Sequence variants of a minibinder against a Methylotenera DUF4157 protein

The target was a DUF4157 domain-containing protein from Methylotenera. Its site spanned helices, strands and adjoining loops, with aromatic, aliphatic and polar side chains.

Target sequence: MAVERPLTQTEQQLFSPYFKAHTLKIVRIIEGYVPFWLFQRMSGVVVGHRIYLRVPLKPLHADLLYSAANIELLAHELTHVEQYLSGMTILKYLWASRCGYQNNPYEIEAYAKGAMVRAAYL

Starting minibinder, 67 residues: QNHPSSLYYMMRQLLLQAIKKGYTAEEAADYALEGFAAPNAMDDPGVYVEEAKDIFKFLFEKIKKEQ

Folding the sequences together gives this model.
């Protein structure tokens, strides 16, 4: 049974330089469960303020919260939550995809944010 | 692939199924709308049904040309 959770205090502190406080407060994480329609190669999806992750986040080490890849993934997905809070809708997202996923401005922004947060985390 | 965590890939899969079924653009849009809206509880699908169908028809034709 999937259970949603808010970001932990440690997660909020880690992401606080990059996202609005409201985004970090309202987001909910669902680990180990994705909607049944999600293509099997996809690691997760964002719907509104909910981030669904296929594989639970696993701390690497007592002194390191998550892998750099998972930090990048979370930053990417948090960008989508913030986009929804700022007026993106599913329809706007799909229309923005009309020239392909790689050219979708919402995805370009999310990848750029993910890379920036990962670089600072290393 | 790093992380295609987008509704784009779900929409693409539905439209590829519609292509395989030989659907017209109108049929594909109806198919995609039903499959997409029901499991996702789209934010405001009732208000945007015609816009959603127009977007799905456009994407259907584009993906079809890519095949």
């Amino acid at each position: 049974m999937a259970v949603e959770r808010p970001l932990t205090q440690t997660e909020q502190q880690l992401f606080s330089p990059y996202f609005k406080a409201h985004t970090l407060k309202i987001v909910r994480i669902i680990e180990g469960y994705v909607p049944f329609w999600l293509f099997q190669r996809m690691s997760g999806v964002v719907v509104g303020h909910r981030i669904y992750l296929r594989v639970p986040l696993k701390p690497l080490h007592a002194d390191l919260l998550y892998s750099a890849a998972n930090i990048e993934l979370l930053a990417h997905e948090l960008t989508h939550v913030e986009q929804y809070l700022s007026g993106m809708t599913i329809l706007k997202y799909l229309w923005a995809s009309r020239c392909g996923y790689q050219n979708n401005p919402y995805e370009i922004e999310a990848y750029a944010k993910g890379a920036m947060v990962r670089a600072a985390y290393l | 692939q790093n992380h295609p965590s987008s509704l784009y890939y779900m929409m693409r899969q539905l439209l590829l199924q519609a292509i395989k079924k030989g659907y017209t653009a109108e049929e594909a849009a109806d198919y995609a709308l039903e499959g997409f809206a029901a499991p996702n509880a789209m934010d405001d699908p009732g208000v945007y049904v015609e816009e959603a169908k127009d977007i799905f028809k456009f994407l259907f034709e584009k993906i079809k040309k890519e095949q």

All structures and outcomes were computed, and none was confirmed by experiment. Each round applied one or more swaps to the parent sequence, meaning the best binder up to that point.

Round 1. Tyr8Gln on the binder: predicted binding went down against the parent sequence. Tyr8, in the first helix, had rested against target Tyr93, Ser97 and Tyr101. The variant could not be placed reliably, possibly because glutamine lacked a ring to fit between these target tyrosines.

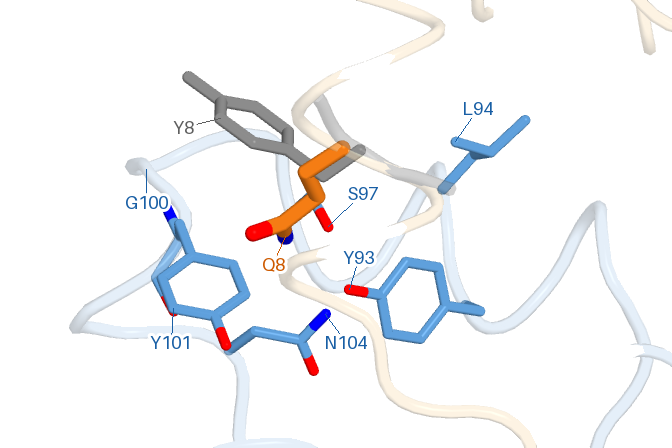
Tyr8Gln laid onto the parent pose near target Tyr93, Ser97 and Tyr101, with the old side chain gray, the new one orange and target residues blue. Only one of the repeated predictions is pictured each time, with dashes for its possible hydrogen bonds; the description keeps to bonds found in a majority of the models.

Round 2. There was reason to expect that Ser6Leu/Tyr8Arg/Tyr9Glu made binding weaker. Binder Ser6 and Tyr8 had met target Tyr101, and binder Tyr9 had met target Met42. No dependable arrangement emerged. Replacing aromatic rings with charges probably cost packing, although no swap was isolated.

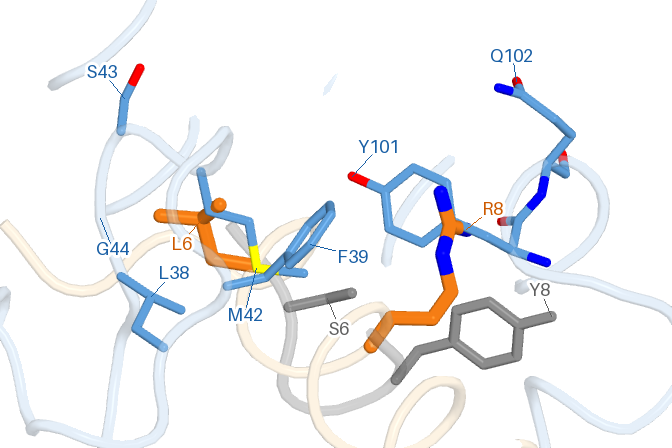
Ser6Leu/Tyr8Arg laid onto the parent pose near target Phe39, Met42 and Tyr101.

Round 3. Relative to the parent sequence, Tyr9Ala/Met11Gly weakened the predicted association. The swaps removed side chains that had touched target Met42 and Leu94, respectively, and the binder's placement became uncertain. Glycine may also have destabilized the first helix.

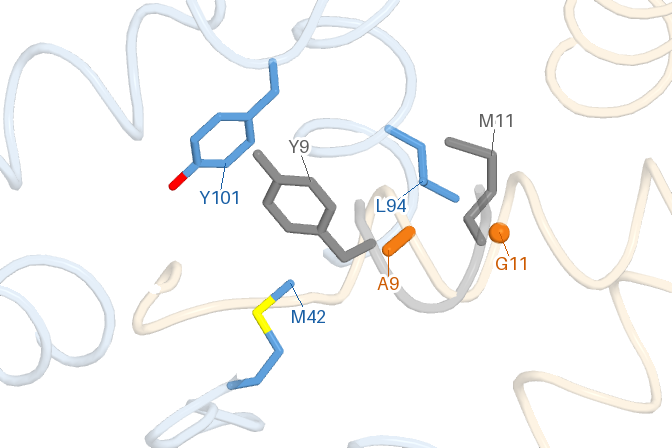
Tyr9Ala/Met11Gly beside target Met42, Leu94 and Tyr101.

Round 4. With Asn2Ser/Pro4Leu/Leu7Tyr applied, binding was expected to stay about the same. In the N-terminal loop, Ser2 remained peripheral, while Leu4 reached target His80, Tyr84, Met88 and Tyr93. Binder Tyr7 kept leucine's contacts with target Trp37, Val45 and Ile90. New backbone hydrogen bonds to target Tyr93 brought no net benefit, perhaps because binder Phe56 drew away from target Leu94.

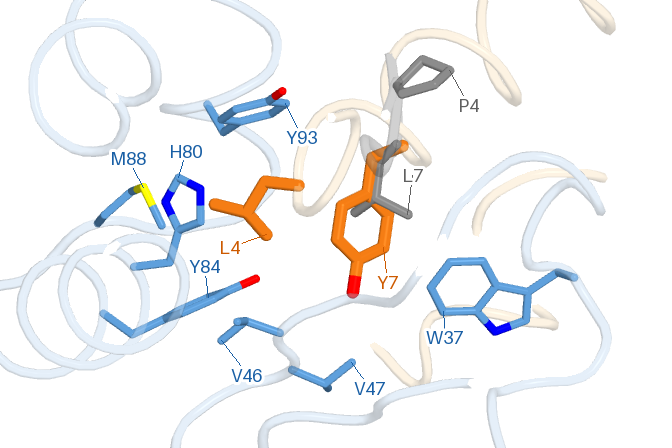
Pro4Leu/Leu7Tyr near target Trp37, His80, Tyr84 and Tyr93, with the old binder laid onto the new pose.

Round 5. Ser5Asn on the binder: predicted binding was essentially flat. The loop serine had only grazed the site, whereas asparagine hydrogen-bonded to target His80 and Glu107. The cost of desolvating these polar groups, or packing lost at target Trp37 and Leu91, may have offset the new bonds.

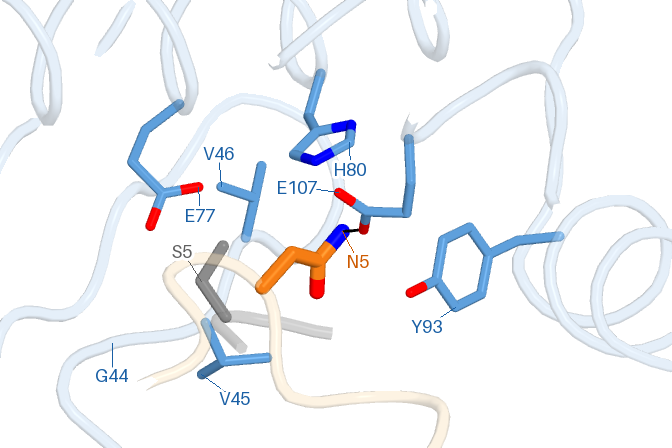
Ser5Asn beside target His80, Tyr93 and Glu107.

Round 6. Ile55Thr/Lys62Gly was expected to make binding neither stronger nor weaker. In the third helix, Ile55 had lain against target Leu91, Leu94 and Trp95, and Lys62 against target Arg98 and Cys99. Threonine only brushed Leu94, and glycine made no lasting contact. A new hydrogen bond from binder Ser5 to the target Gly44 backbone may have compensated.

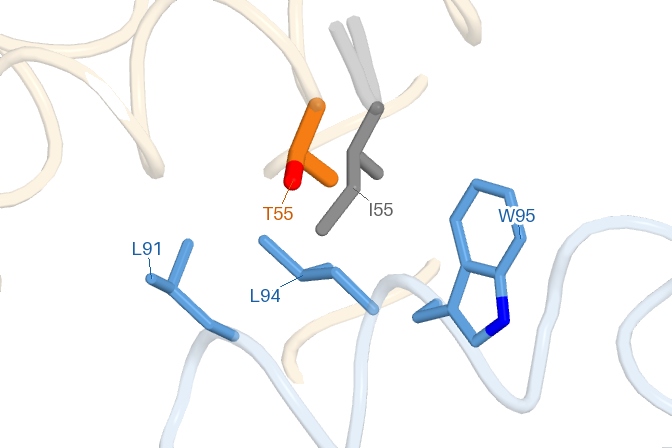
Ile55Thr beside target Leu91, Leu94 and Trp95.

Round 7. Relative to the parent sequence, Asn2Leu/His3Ser did not appreciably alter the modelled association. Binder His3 had touched target Leu73 and made a backbone hydrogen bond to target Tyr101. Serine merely skimmed target Ser43, and binder Leu2 found no stable partner, suggesting that this end of the loop contributed little.

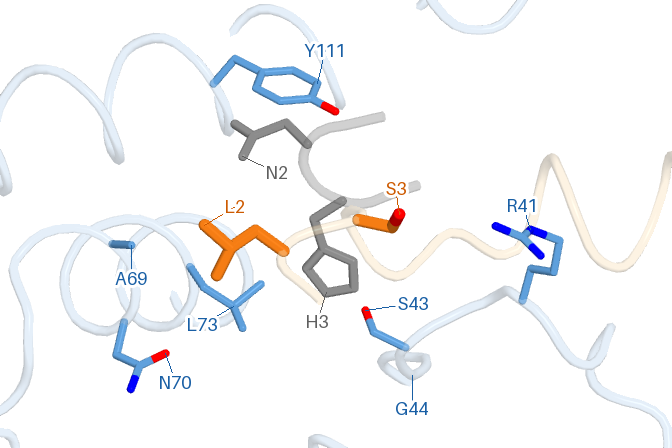
Asn2Leu/His3Ser near target Ser43, Leu73 and Tyr111.

Round 8. When Tyr8Phe was applied, binding was predicted to weaken. Only a hydroxyl was removed, yet the fit against target Tyr93, Ser97 and Tyr101 gave way to an uncertain placement. Together with round 1, this suggested that both ring and hydroxyl mattered, although the parent's contacts showed no hydrogen bond to explain the latter.

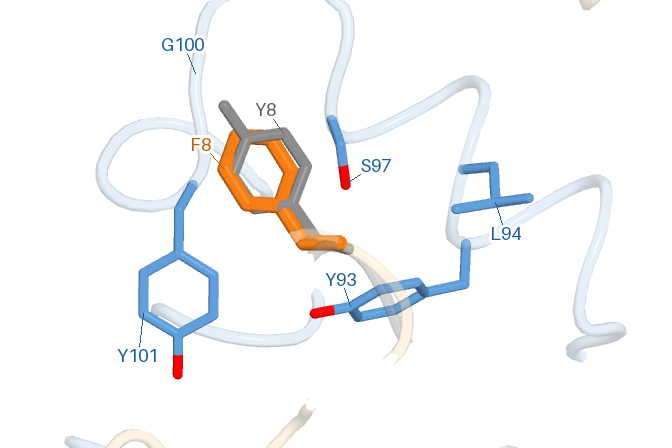
Tyr8Phe beside target Tyr93, Ser97 and Tyr101.

Round 9. His3Leu/Ala52Trp/Ile55Met on the binder: computed binding fell below that of the parent sequence. Binder His3 had adjoined target Leu73, while Ala52 and Ile55 had both abutted target Leu91. Tryptophan may have been too bulky there, but without a trustworthy complex the cause remained open.

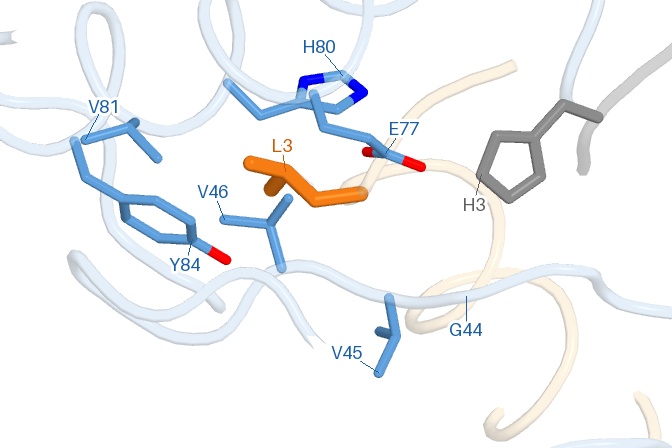
His3Leu laid onto the parent pose near target Val45, Glu77 and His80.

Round 10. There was reason to expect weaker binding from Ser5Glu/Ile55Tyr. The variant had no well-defined position on the target. Glutamate may have been repelled by target Glu77, which the serine had grazed, or tyrosine may have crowded isoleucine's place among target Leu91, Leu94 and Trp95.

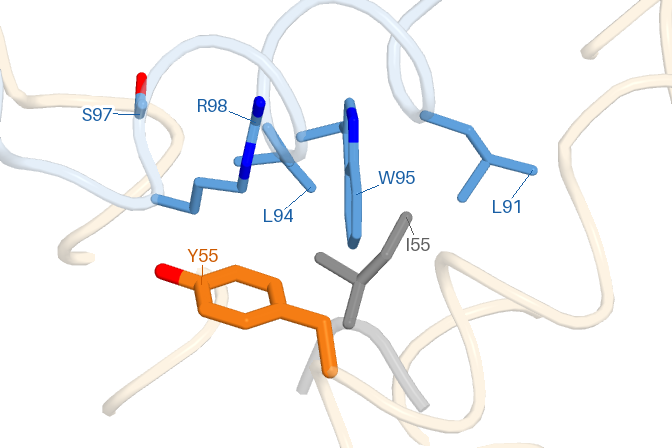
Ile55Tyr beside target Leu91, Leu94 and Trp95.

Round 11. Relative to the parent sequence, Asn2Tyr/Pro4Tyr/Leu59Arg weakened the computed association. The original loop residues had scarcely reached the target, but Leu59 had leaned on target Arg98. Facing arginines could have repelled each other, although the variant's geometry was too uncertain to tell.

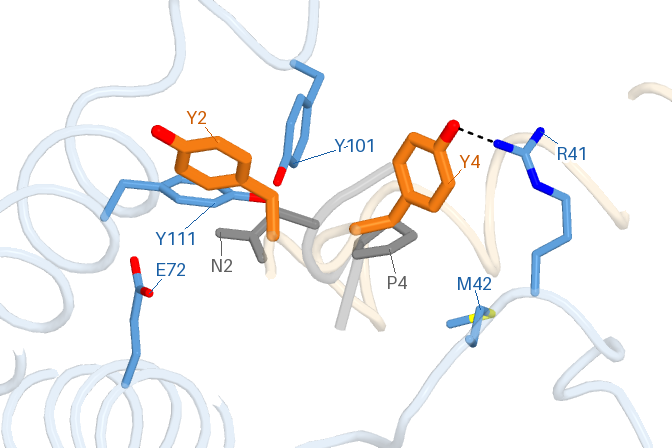
Asn2Tyr/Pro4Tyr near target Met42, Tyr101 and Tyr111.

Round 12. When Tyr48Asp was applied, binding was expected to strengthen, and the variant replaced the starting design as the parent sequence. Tyr48, in the loop before the third helix, had rested on target Leu91, which aspartate hardly reached. The contacts did not explain the gain; aspartate may simply have suited the loop better.

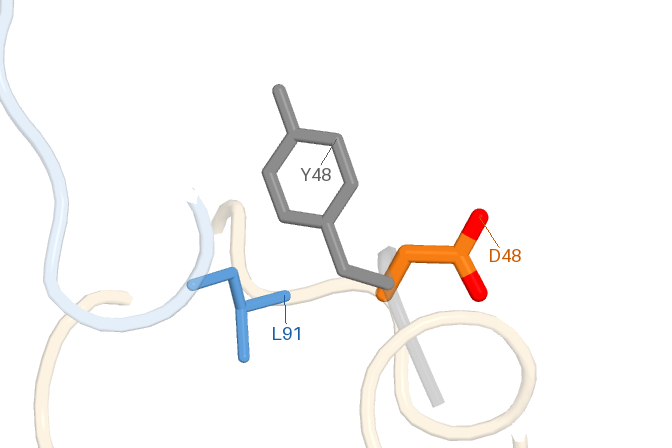
Tyr48Asp beside target Leu91.

Round 13. Gln13Glu/Ala38Pro/Leu59Phe on the binder: predicted binding went up, and all three swaps were carried forward. Glu13 stayed against target Phe39, while Pro38 lost alanine's contact with target Phe36. Phe59 kept target Arg98 and added Leu94 and Ser97. Its broader ring was a plausible source of the gain, but was not tested alone.

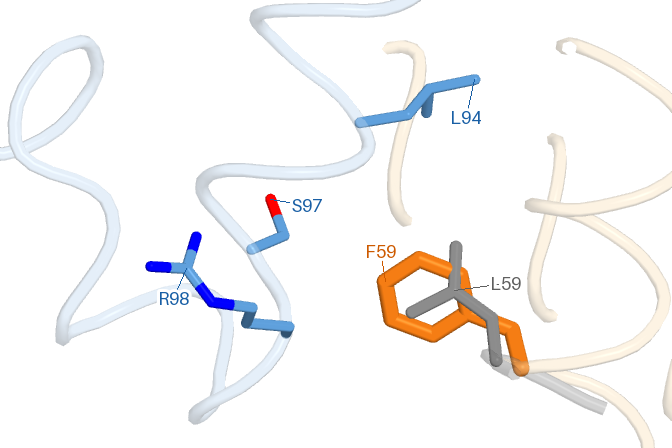
Leu59Phe beside target Leu94, Ser97 and Arg98.

Round 14. Leu7Met/Ala37Trp was expected to leave binding much as it was, and was not retained. Methionine reproduced leucine's contacts with target Val45, Ile90 and Tyr93, consistent with tolerance for different large side chains. In the second helix, Trp37 reached target Ile90, which alanine had not, without evident benefit.

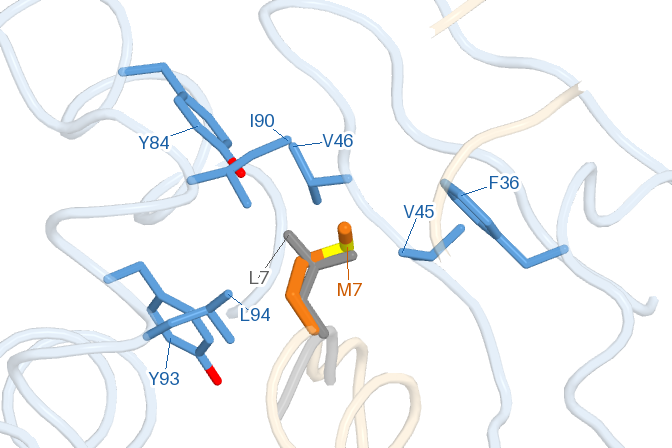
Leu7Met beside target Val45, Ile90 and Tyr93.

Round 15. Relative to the parent sequence, Asn40Leu/Asp43Glu greatly strengthened the predicted association, and both swaps were kept. Neither second-helix residue had engaged the target consistently in the parent. Leu40 now met target Ile90, while the longer Glu43 lay against target Val47, Tyr84, Thr89 and Ile90 and hydrogen-bonded to the Ile90 backbone. Together they probably buried this patch more fully.

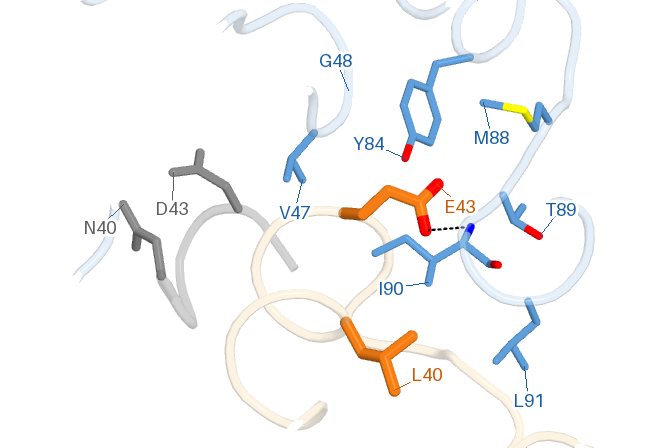
Asn40Leu/Asp43Glu near target Val47, Tyr84, Thr89 and Ile90, with the old binder laid onto the new pose.

Round 16. With Leu40Phe/Glu43Gly/Glu51Asn applied, binding was expected to persist roughly unchanged, so the parent sequence stood. Phe40 still touched target Ile90, and Asn51 still touched target Leu91. Gly43 gave up most of glutamate's contacts, while binder Asp44 gained contact with target Ile90. Glutamate thus appeared replaceable when other residues covered Ile90.

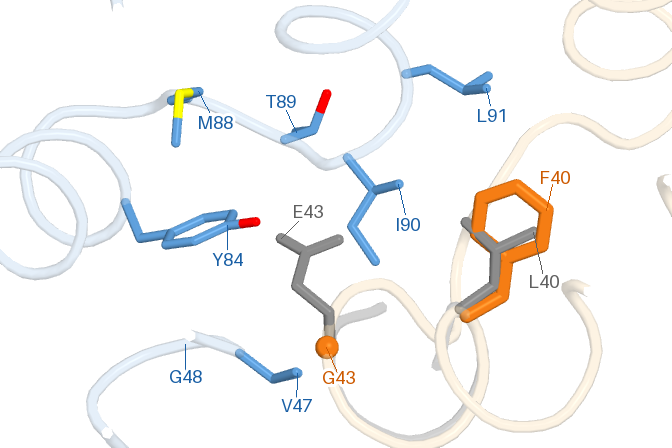
Leu40Phe/Glu43Gly near target Val47, Tyr84 and Ile90.

Round 17. Glu13Met/Gln17Val/Phe56Ile on the binder: predicted binding went down, and the swaps were dropped. Met13 remained against target Phe39, but Val17 and Ile56 lost faint contacts with target Phe39 and Leu94, respectively. Binder Glu43 also lost its hydrogen bond to target Ile90. Since round 16 had tolerated that loss, altered packing among the binder's helices may have contributed.

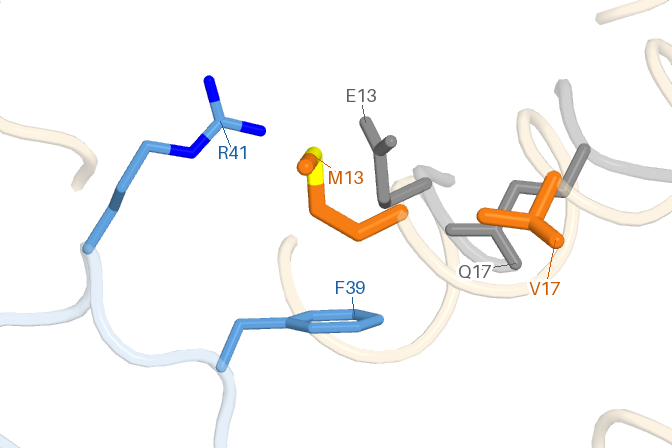
Glu13Met/Gln17Val beside target Phe39 and Arg41.

The best design came from round 15 and was predicted to bind far better than the start. It carried Gln13Glu/Ala38Pro/Asn40Leu/Asp43Glu/Tyr48Asp/Leu59Phe, and its interface was modelled with confidence.

Final sequence: QNHPSSLYYMMRELLLQAIKKGYTAEEAADYALEGFAPPLAMEDPGVDVEEAKDIFKFFFEKIKKEQ

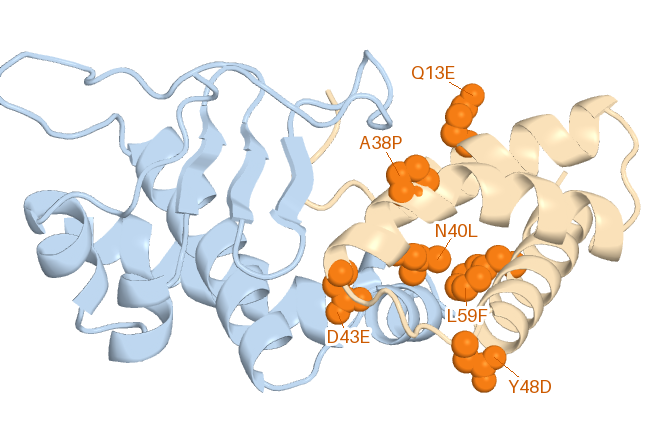
The whole final complex, with the target pale blue, the binder pale orange and side chains that differ from the start as orange spheres.

The predictions favored a binder that covered the target's hydrophobic surface from Ile90 to Tyr101, together with the loop bearing Trp37, Phe39 and Met42. In the binder's first helix, position 8 called for tyrosine against target Tyr93, Ser97 and Tyr101, while position 7 accepted leucine, methionine or tyrosine. Binder Tyr9, Met10 and Met11 extended this face.

In the second helix, the favored combination placed a large hydrophobic residue at position 40 against target Ile90 and glutamate at 43, although the latter was dispensable in one variant. Binder Pro38, Pro39 and Met42 adjoined target Trp37 in the final model. Aspartate was preferred to tyrosine at loop position 48, the only gain traced to a single swap. In the third helix, nonpolar Ala52, Ile55, Phe58 and Phe59 covered target Leu91, Leu94, Trp95 and Arg98.

The predictions disfavored replacing binder Tyr8, even with phenylalanine, and truncating positions 9 and 11 together. Combined swaps argued more tentatively against bulky aromatics at 52 or 55, glutamate at 5, isoleucine at 56 and arginine at 59. Extra contacts from the binder's N-terminal loop brought no predicted gain.